# Reading the interface between a minibinder and an FMN reductase

The target was an NAD(P)H-dependent FMN reductase from Lactobacillaceae, possibly a single domain of it: MTKSVIETLQDHRTRRQFTTEPISDAQFAQIITTAQQMPTSQYLQAYSLIEITQPALRQQLATITMMPTVGENGRLLVVVADQHRNVKLAPGATTRRALSEFDRFAGSIEDATLITAAMVMVAESMGLGSVVLGSINNDTQAVIDALHLPDLTLPVFGLQLGHPADVPEKKPRLGLPAVLFQDTYAEPASYQAELDRFDGVLNQYYQHRSSHARTEHLAHMTQEATHSAAKRREFLTIARQQGFLPELDQ

The starting design was a 67-residue minibinder: MSEAFEKVQDYYEDSEFEGYPSLEYIEPHLESEDEEAREMAKKILEIDDEDEVKDLIDEFFDKYIYK

The two are predicted to dock like this:
Amino acid sequence: MTKSVIETLQDHRTRRQFTTEPISDAQFAQIITTAQQMPTSQYLQAYSLIEITQPALRQQLATITMMPTVGENGRLLVVVADQHRNVKLAPGATTRRALSEFDRFAGSIEDATLITAAMVMVAESMGLGSVVLGSINNDTQAVIDALHLPDLTLPVFGLQLGHPADVPEKKPRLGLPAVLFQDTYAEPASYQAELDRFDGVLNQYYQHRSSHARTEHLAHMTQEATHSAAKRREFLTIARQQGFLPELDQ
Amino acid sequence: MSEAFEKVQDYYEDSEFEGYPSLEYIEPHLESEDEEAREMAKKILEIDDEDEVKDLIDEFFDKYIYK
Repeated sequence: MTKSVIETLQDHRTRRQFTTEPISDAQFAQIITTAQQMPTSQYLQAYSLIEITQPALRQQLATITMMPTVGENGRLLVVVADQHRNVKLAPGATTRRALSEFDRFAGSIEDATLITAAMVMVAESMGLGSVVLGSINNDTQAVIDALHLPDLTLPVFGLQLGHPADVPEKKPRLGLPAVLFQDTYAEPASYQAELDRFDGVLNQYYQHRSSHARTEHLAHMTQEATHSAAKRREFLTIARQQGFLPELDQ
Repeated sequence: MSEAFEKVQDYYEDSEFEGYPSLEYIEPHLESEDEEAREMAKKILEIDDEDEVKDLIDEFFDKYIYK
């Protein structure tokens, strides 16, 4: 029996440890084909999914993502932004230019993001766990080389699905006054009060979690997020080398 | 092992979307025959400056892990 969408998302937490119990081919196909019903920009379906089954390749991706647990258990996907298929379907310089420019490049990232989020929801509704791995792009070129990705493709996420072996604590989320505005970007009167309330909630979460207890607040989390590894900063250059964003070359 | 490394690792582990620098990738290099790798692994685990630890982790992975 599956959980409702609301129950699934209210119970969500990223799972990083999985049992050896397999995901069947039928479950895996159901997760993917259900998630494919998400809308895509211009109906282009501008993604491809590559399942990683070779042990050596899984270990390579575990190293790239800095997560040894990626190397074992469950099933591992690389979600690819893909305009290569569409250019082959309708070849020509006009198509190549249009599908490689920022609008359609961004559309392929959006398509890949929507199907990834949907796969998470479908898998978790079945009692599975998931981790989305933006860290697949810690070494984008290594992923491109290992997977033989053609021009007009770019890895966007890793996604590991499996039977969860961990039960991490549920992370708090900002309340509506901080994220939902009416008509314009106009912070409601309760906006600052919500930020202050959330800092209190966040601090309680970090002080009372089962491991690595600490004092925390949003501004500090933001400051920590300003760090970016040198290889991650290569992403734009590599996207251009893959043939995307030709307007940046003019 | 310093508080700085543990805090940096903890911040990466908090990412719902990113990986984190596992000790599993650094610790074996404490006994590396490569003196530079050995010293860098030691600094990563001992220096009490979070920003410097982050920079060293990036350099360490670039030199010794991602190739």

The site combined basic and nonpolar surfaces. The binder's first helix and following loop brought acidic side chains to target K171, R173, R209 and R214. That loop then ran past target V132 to S135 and, with helix 2, reached a largely nonpolar patch around target M66 and P68. Binder helix 4 lay along target E224 to K231.

All structures and outcomes here were computed, by comparing predicted interfaces, and none was measured. Each variant was made from the best design so far, the template, and judged against it.

## 1. F to M at position 17, K to Y at position 54

The short version for this pair: likely better binding. In the loop, M17 kept the packing against target V132 and the backbone hydrogen bond to G134, and also reached target F157. On helix 4, Y54 replaced a salt bridge to target E224 with a hydrogen bond while staying against H227. Either mutation could have supplied the gain, and both entered the template.

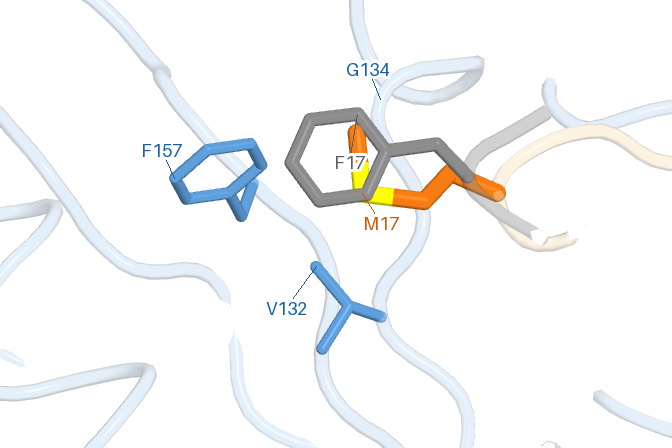
F to M at position 17, with the old side chain gray, the new one orange, and target V132, G134 and F157 blue. Dashes in these pictures mark polar contacts in a single prediction; only those that persist from model to model count as bonds in the text.

## 2. D to H at position 10

With histidine at this helix 1 position, the predicted association seemed to hold. Both side chains lay against target H212 and hydrogen-bonded to it, which may be why the exchange made little difference. The template kept D10.

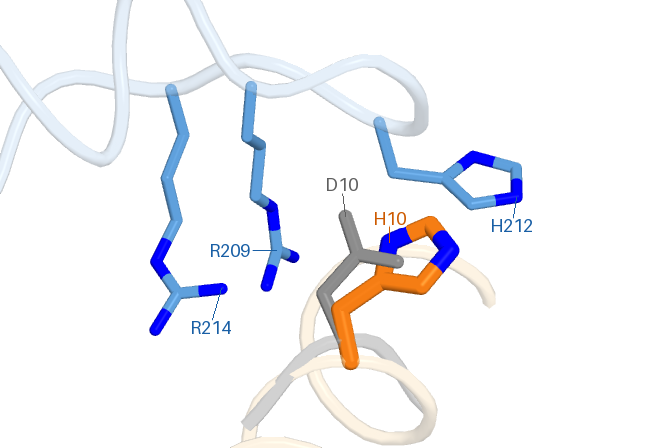
D to H at position 10, with target R209, H212 and R214.

## 3. E to G at position 18

When glycine went into the loop here, predicted affinity rose. The glutamate had touched target S135, hydrogen-bonded to its backbone and formed a salt bridge with R232. Glycine kept only the main-chain hydrogen bond to target R16. Lost contacts hardly explain a gain, though glycine's freedom may have let the loop settle more comfortably. G18 was carried forward.

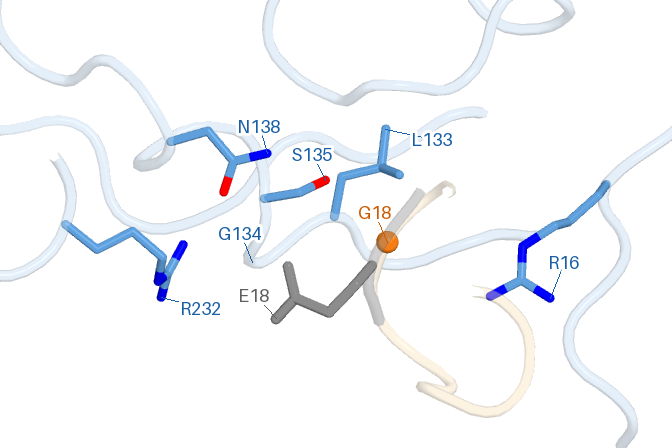
E to G at position 18, with target residues including R16, S135 and R232.

## 4. Y to F at position 20

In the modelled complex, this variant bound about as favorably as the template. Either loop residue made a backbone-to-backbone hydrogen bond with target M66, an interaction that had no need of the tyrosine hydroxyl. Y20 stayed.

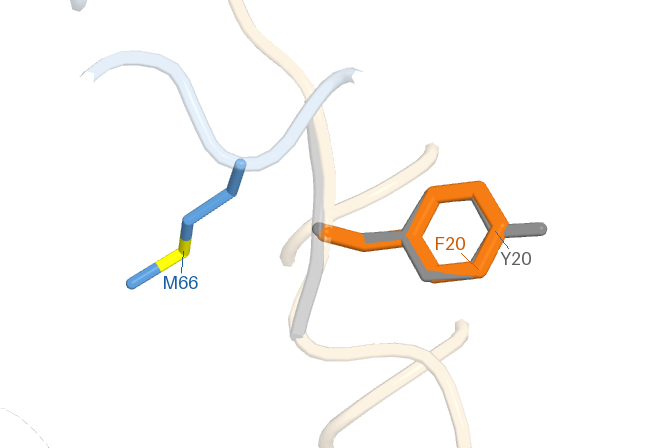
Y to F at position 20, beside target M66.

## 5. E to K at position 13

The short version for this charge reversal on helix 1: likely better binding. The glutamate had only grazed target R16 and R209, and the lysine made similarly faint contact with K171. Elsewhere, binder Y66 lost contacts with target T63 and I64, and binder D14 came near the like-charged target E216. None of this accounted for the improvement, but K13 joined the template.

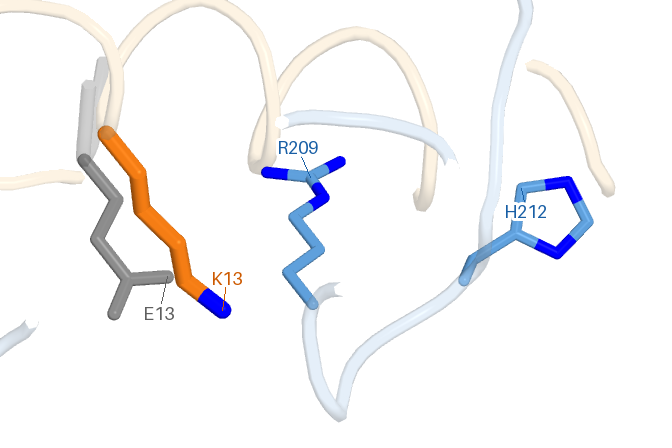
E to K at position 13, with target R209 and H212.

## 6. D to V at position 14, Y to L at position 54

With these two mutations, the predicted association deteriorated. V14 still rested against target Y206 and M221, but gave up the aspartate's hydrogen bond to Y206 and salt bridge to R214. L54 likewise stayed against target H227 and lost the hydrogen bond to E224. Packing alone apparently could not replace the polar interactions, although the cost could not be assigned to either position. Neither mutation was kept.

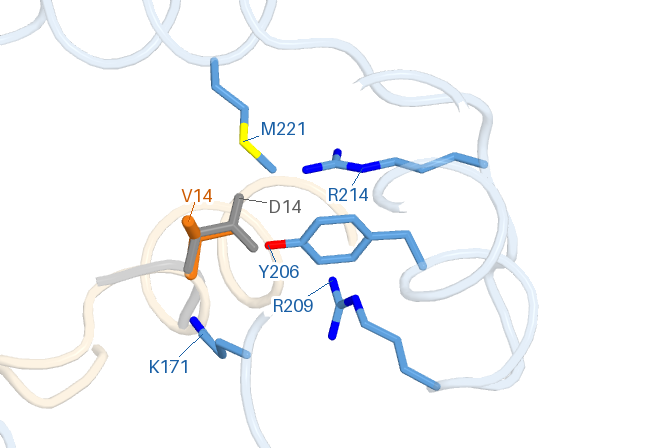
D to V at position 14, with target K171, Y206, R209, R214 and M221.

## 7. D to Q at positions 10 and 62

When both glutamines went in, predicted affinity fell. In this template D10 formed salt bridges with target R209 and R214, whereas Q10 merely leaned on R214. On helix 4, Q62 lost the salt bridge to target K231. Removing charge opposite basic residues was a plausible cause, but this variant alone could not show which loss mattered. The template was unchanged.

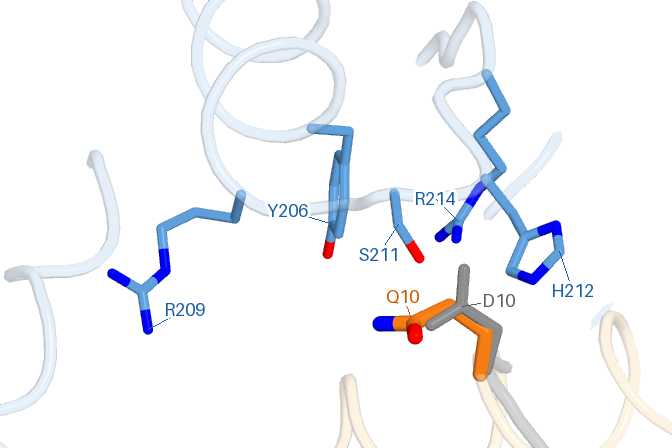
D to Q at position 10, with target residues including R209, H212 and R214.

## 8. E to K at position 3, E to R at position 16

In the modelled complex, this variant bound far less favorably than the template. Position 3, on helix 1, had no lasting contact with the target in either form. In the loop, binder E16 had lain against target K171 and paired with R173. Arginine broke that salt bridge and put a positive charge beside K171. That made position 16 the likelier culprit, though it was not tested alone. Both mutations were dropped.

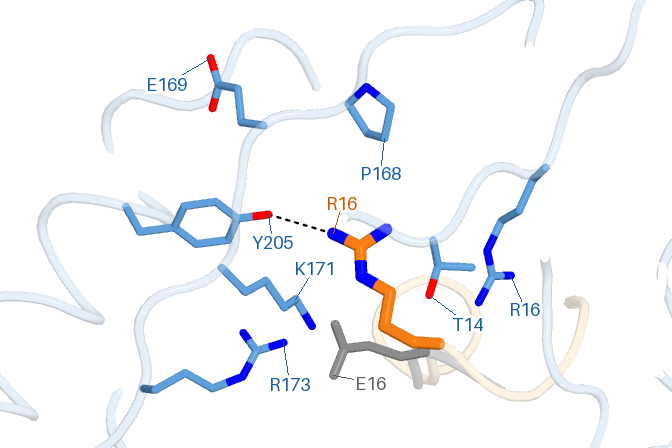
E to R at binder position 16, with target residues including T14, R16, K171 and R173.

## 9. D to G at position 62

The short version for glycine here: likely no change in binding. The salt bridge from helix 4 to target K231 disappeared, leaving only a glancing contact. The bridge therefore looked dispensable, which hinted that position 10 had mattered more in variant 7. The template retained D62.

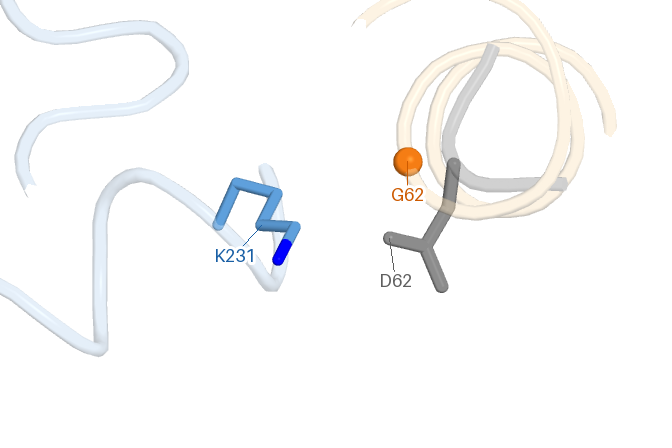
D to G at position 62, opposite target K231.

## 10. Y to A at position 66

With alanine in the binder's C-terminal loop, the predicted association deteriorated sharply. The tyrosine had packed against target I64, D139 and K231, while alanine scarcely reached T63 and D139. The large ring probably secured this end of the binder by spanning segments of the target that a methyl group could not. Y66 was retained.

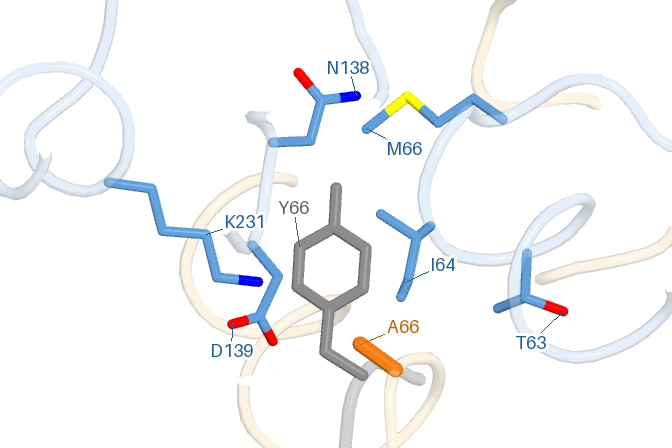
Y to A at binder position 66, with target residues including I64, D139 and K231.

## 11. Y to F at position 25, D to G at position 62

When these mutations went in together, predicted affinity rose. On helix 2, F25 gave up a hydrogen bond to the backbone of target M67, kept its packing against M66 and P68, and added T63. G62 again lost the salt bridge to target K231. Since that mutation alone had been neutral, the gain probably came from F25, whose plain ring may have suited the nonpolar patch better. Both were carried forward.

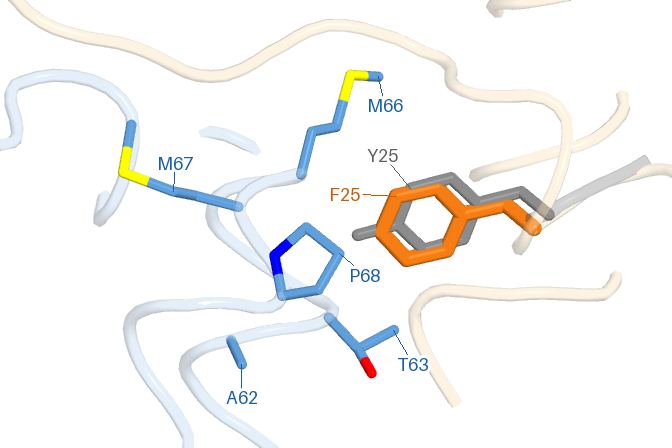
Y to F at position 25, with target A62, T63, M66, M67 and P68.

## 12. D to K at position 58

In the modelled complex, the lysine variant bound far less favorably than the template. From helix 4, D58 had nestled against target A229 and A230 and hydrogen-bonded to the A230 backbone. Lysine reached instead to target K231 and formed a salt bridge with E234, while binder Y66 lost its packing against K231. The new bridge apparently did not repay the loss of the original fit, and D58 stayed.

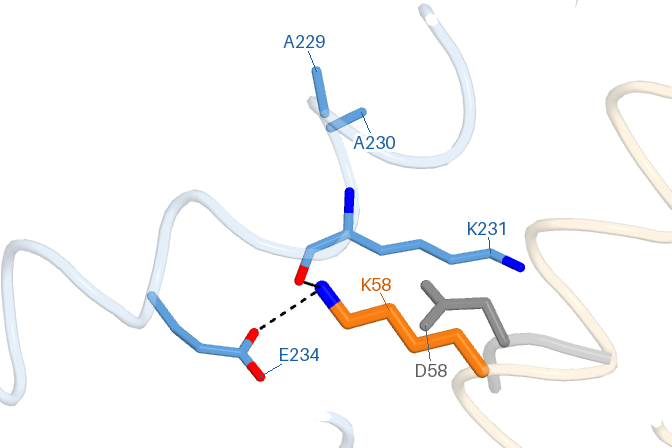
D to K at position 58, with target A229, A230, K231 and E234.

## 13. D to E at position 10, F to W at position 25

The short version for these two enlargements: likely worse binding. Despite keeping its charge, E10 lost the salt bridges to target R209 and R214 and lay against H212. W25 covered the same target residues as phenylalanine, namely T63, M66 and P68. A misplaced carboxylate or an oversized ring could have been responsible, and neither mutation was adopted.

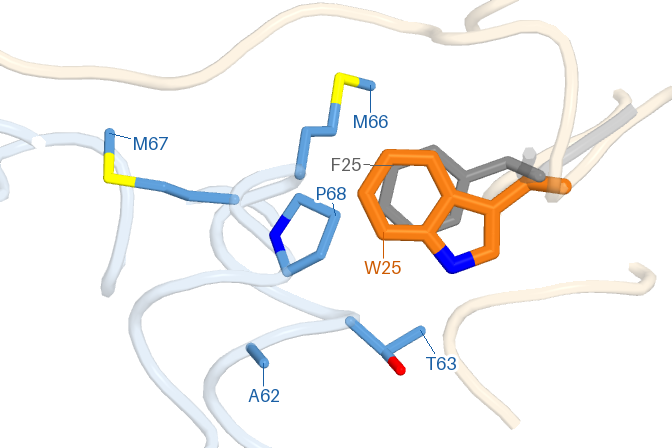
F to W at position 25, with target A62, T63, M66, M67 and P68.

## 14. P to M at position 21

With methionine in place of this loop proline, the predicted association deteriorated markedly. Both residues packed against target M66, so the direct contact offered no explanation. Binder F25 did lose touch with target T63, and proline's rigidity may have helped position the neighboring helix 2. The template kept P21.

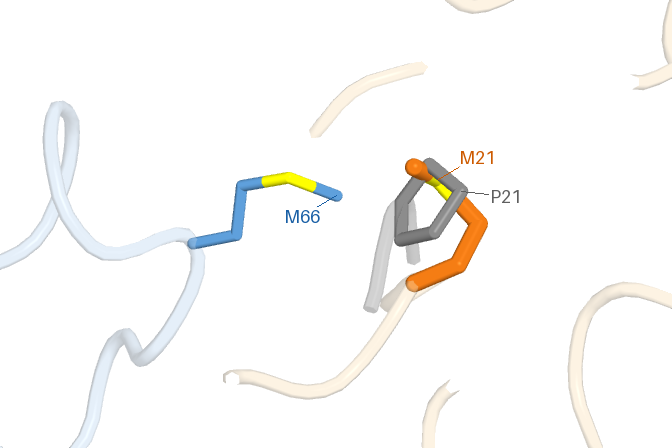
P to M at position 21, beside target M66.

## 15. I to T at position 65

When threonine went in at the end of helix 4, predicted affinity fell. It packed against target T63, which isoleucine had only brushed, so the contacts did not explain the decline. Isoleucine may have been better at supporting the binder's own helix, and it was retained.

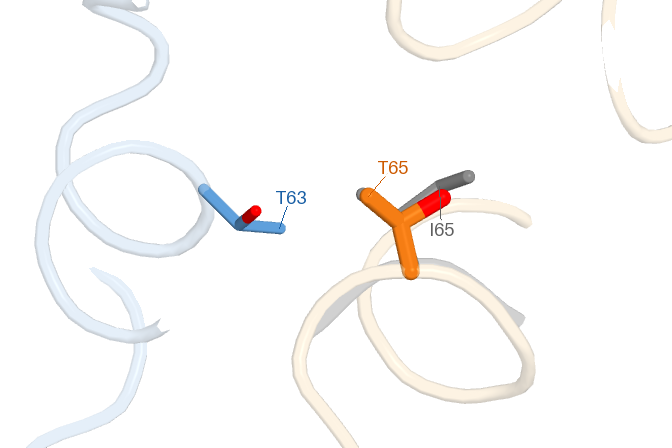
I to T at binder position 65, beside target T63.

## 16. I to Q at position 57

In the modelled complex, this variant bound far less favorably than the template. I57, on helix 4, had made only marginal contact with target M66, and glutamine made no persistent contact with the target. So large an effect suggested an indirect cause, perhaps a polar group disturbing the binder's hydrophobic packing. Binder D58 and Y66 also lost packing against target A230 and N138, respectively. I57 stayed.

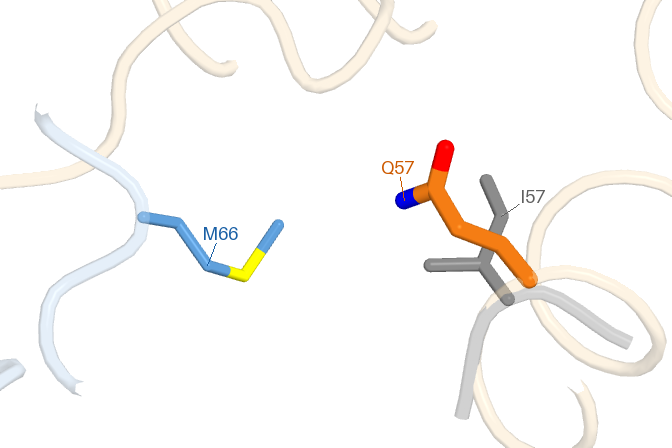
I to Q at position 57, with target M66.

## 17. D to Q at position 58

The short version for glutamine here: likely worse binding. Its packing shifted from target A229 and A230 to S228 and A229, and the hydrogen bond to the A230 backbone was lost. As with lysine, a longer side chain failed to reproduce the aspartate's fit, although length and charge changed together in both cases. The template kept D58.

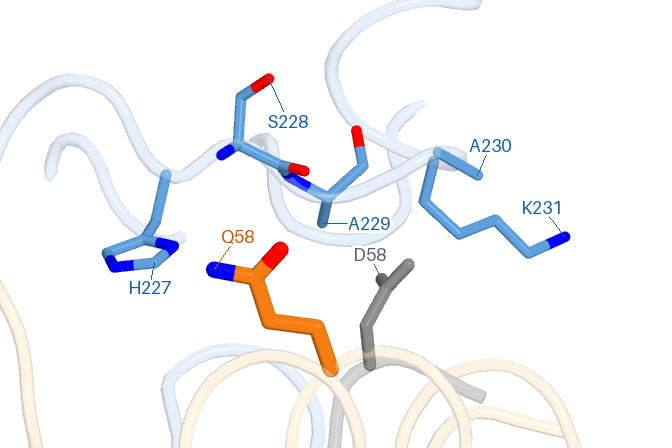
D to Q at position 58, with target H227 through K231.

## 18. D to E at position 14

With this longer acid on helix 1, the predicted association deteriorated. E14 preserved the contacts with target Y206 and M221, but traded the salt bridge to R214 for bridges to K171 and R209. Valine had also lost the R214 pairing, so the exact placement of the carboxylate may have mattered more than additional ion pairs. D14 was retained.

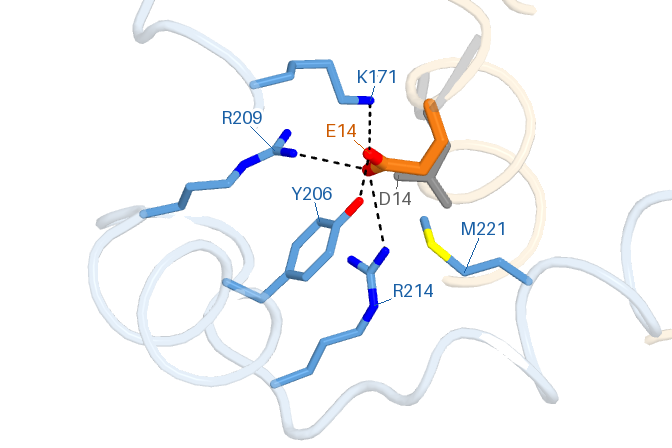
D to E at position 14, with target K171, Y206, R209, R214 and M221.

## The resulting design and the target's preferences

The best design overall was variant 11: MSEAFEKVQDYYKDSEMGGYPSLEFIEPHLESEDEEAREMAKKILEIDDEDEVYDLIDEFFGKYIYK

It differed from the start by K13, M17, G18, F25, Y54 and G62. Its predicted binding was far better than that of the starting design, and its interface was modelled with confidence.

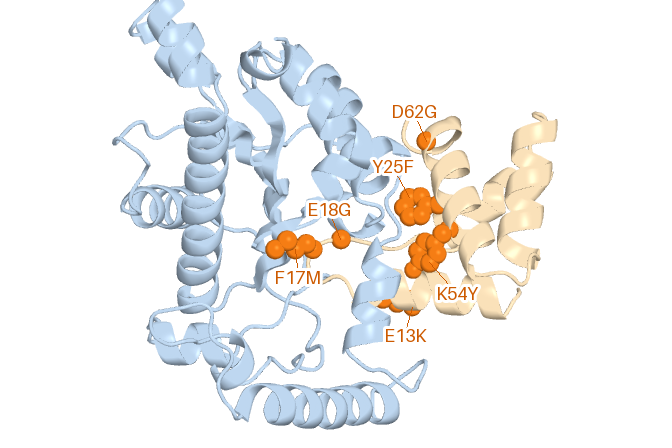
The whole final complex, with the target pale blue, the binder pale orange, and side chains that differ from the start as orange spheres.

At the basic part of the site, the predictions favored precisely placed acids: binder D10 against target R209 and R214, D14 against Y206 and R214, and E16 against K171 and R173. The evidence for D10 and E16 came from paired mutations, and histidine was tolerated at 10 in an early template. Acid was not preferred everywhere, since lysine did better at 13, glycine did better at 18, and the charge at 62 was expendable.

Along the binder's loop, the favored design used backbone hydrogen bonds, with M17 against target V132. Binder P21 and F25 covered the nonpolar patch at target M66. Toward the C-terminus, the predictions favored a short aspartate at 58 beside target A230 and a large aromatic residue at 66 against I64 and K231. Binder Y54 engaged target E224 and H227, though its benefit was never separated from that of M17.

The predictions argued against lengthening binder D14 or D58, putting positive charge at 16 or 58, replacing P21, trimming Y66, or making I57 or I65 polar, even though those two isoleucines hardly met the target.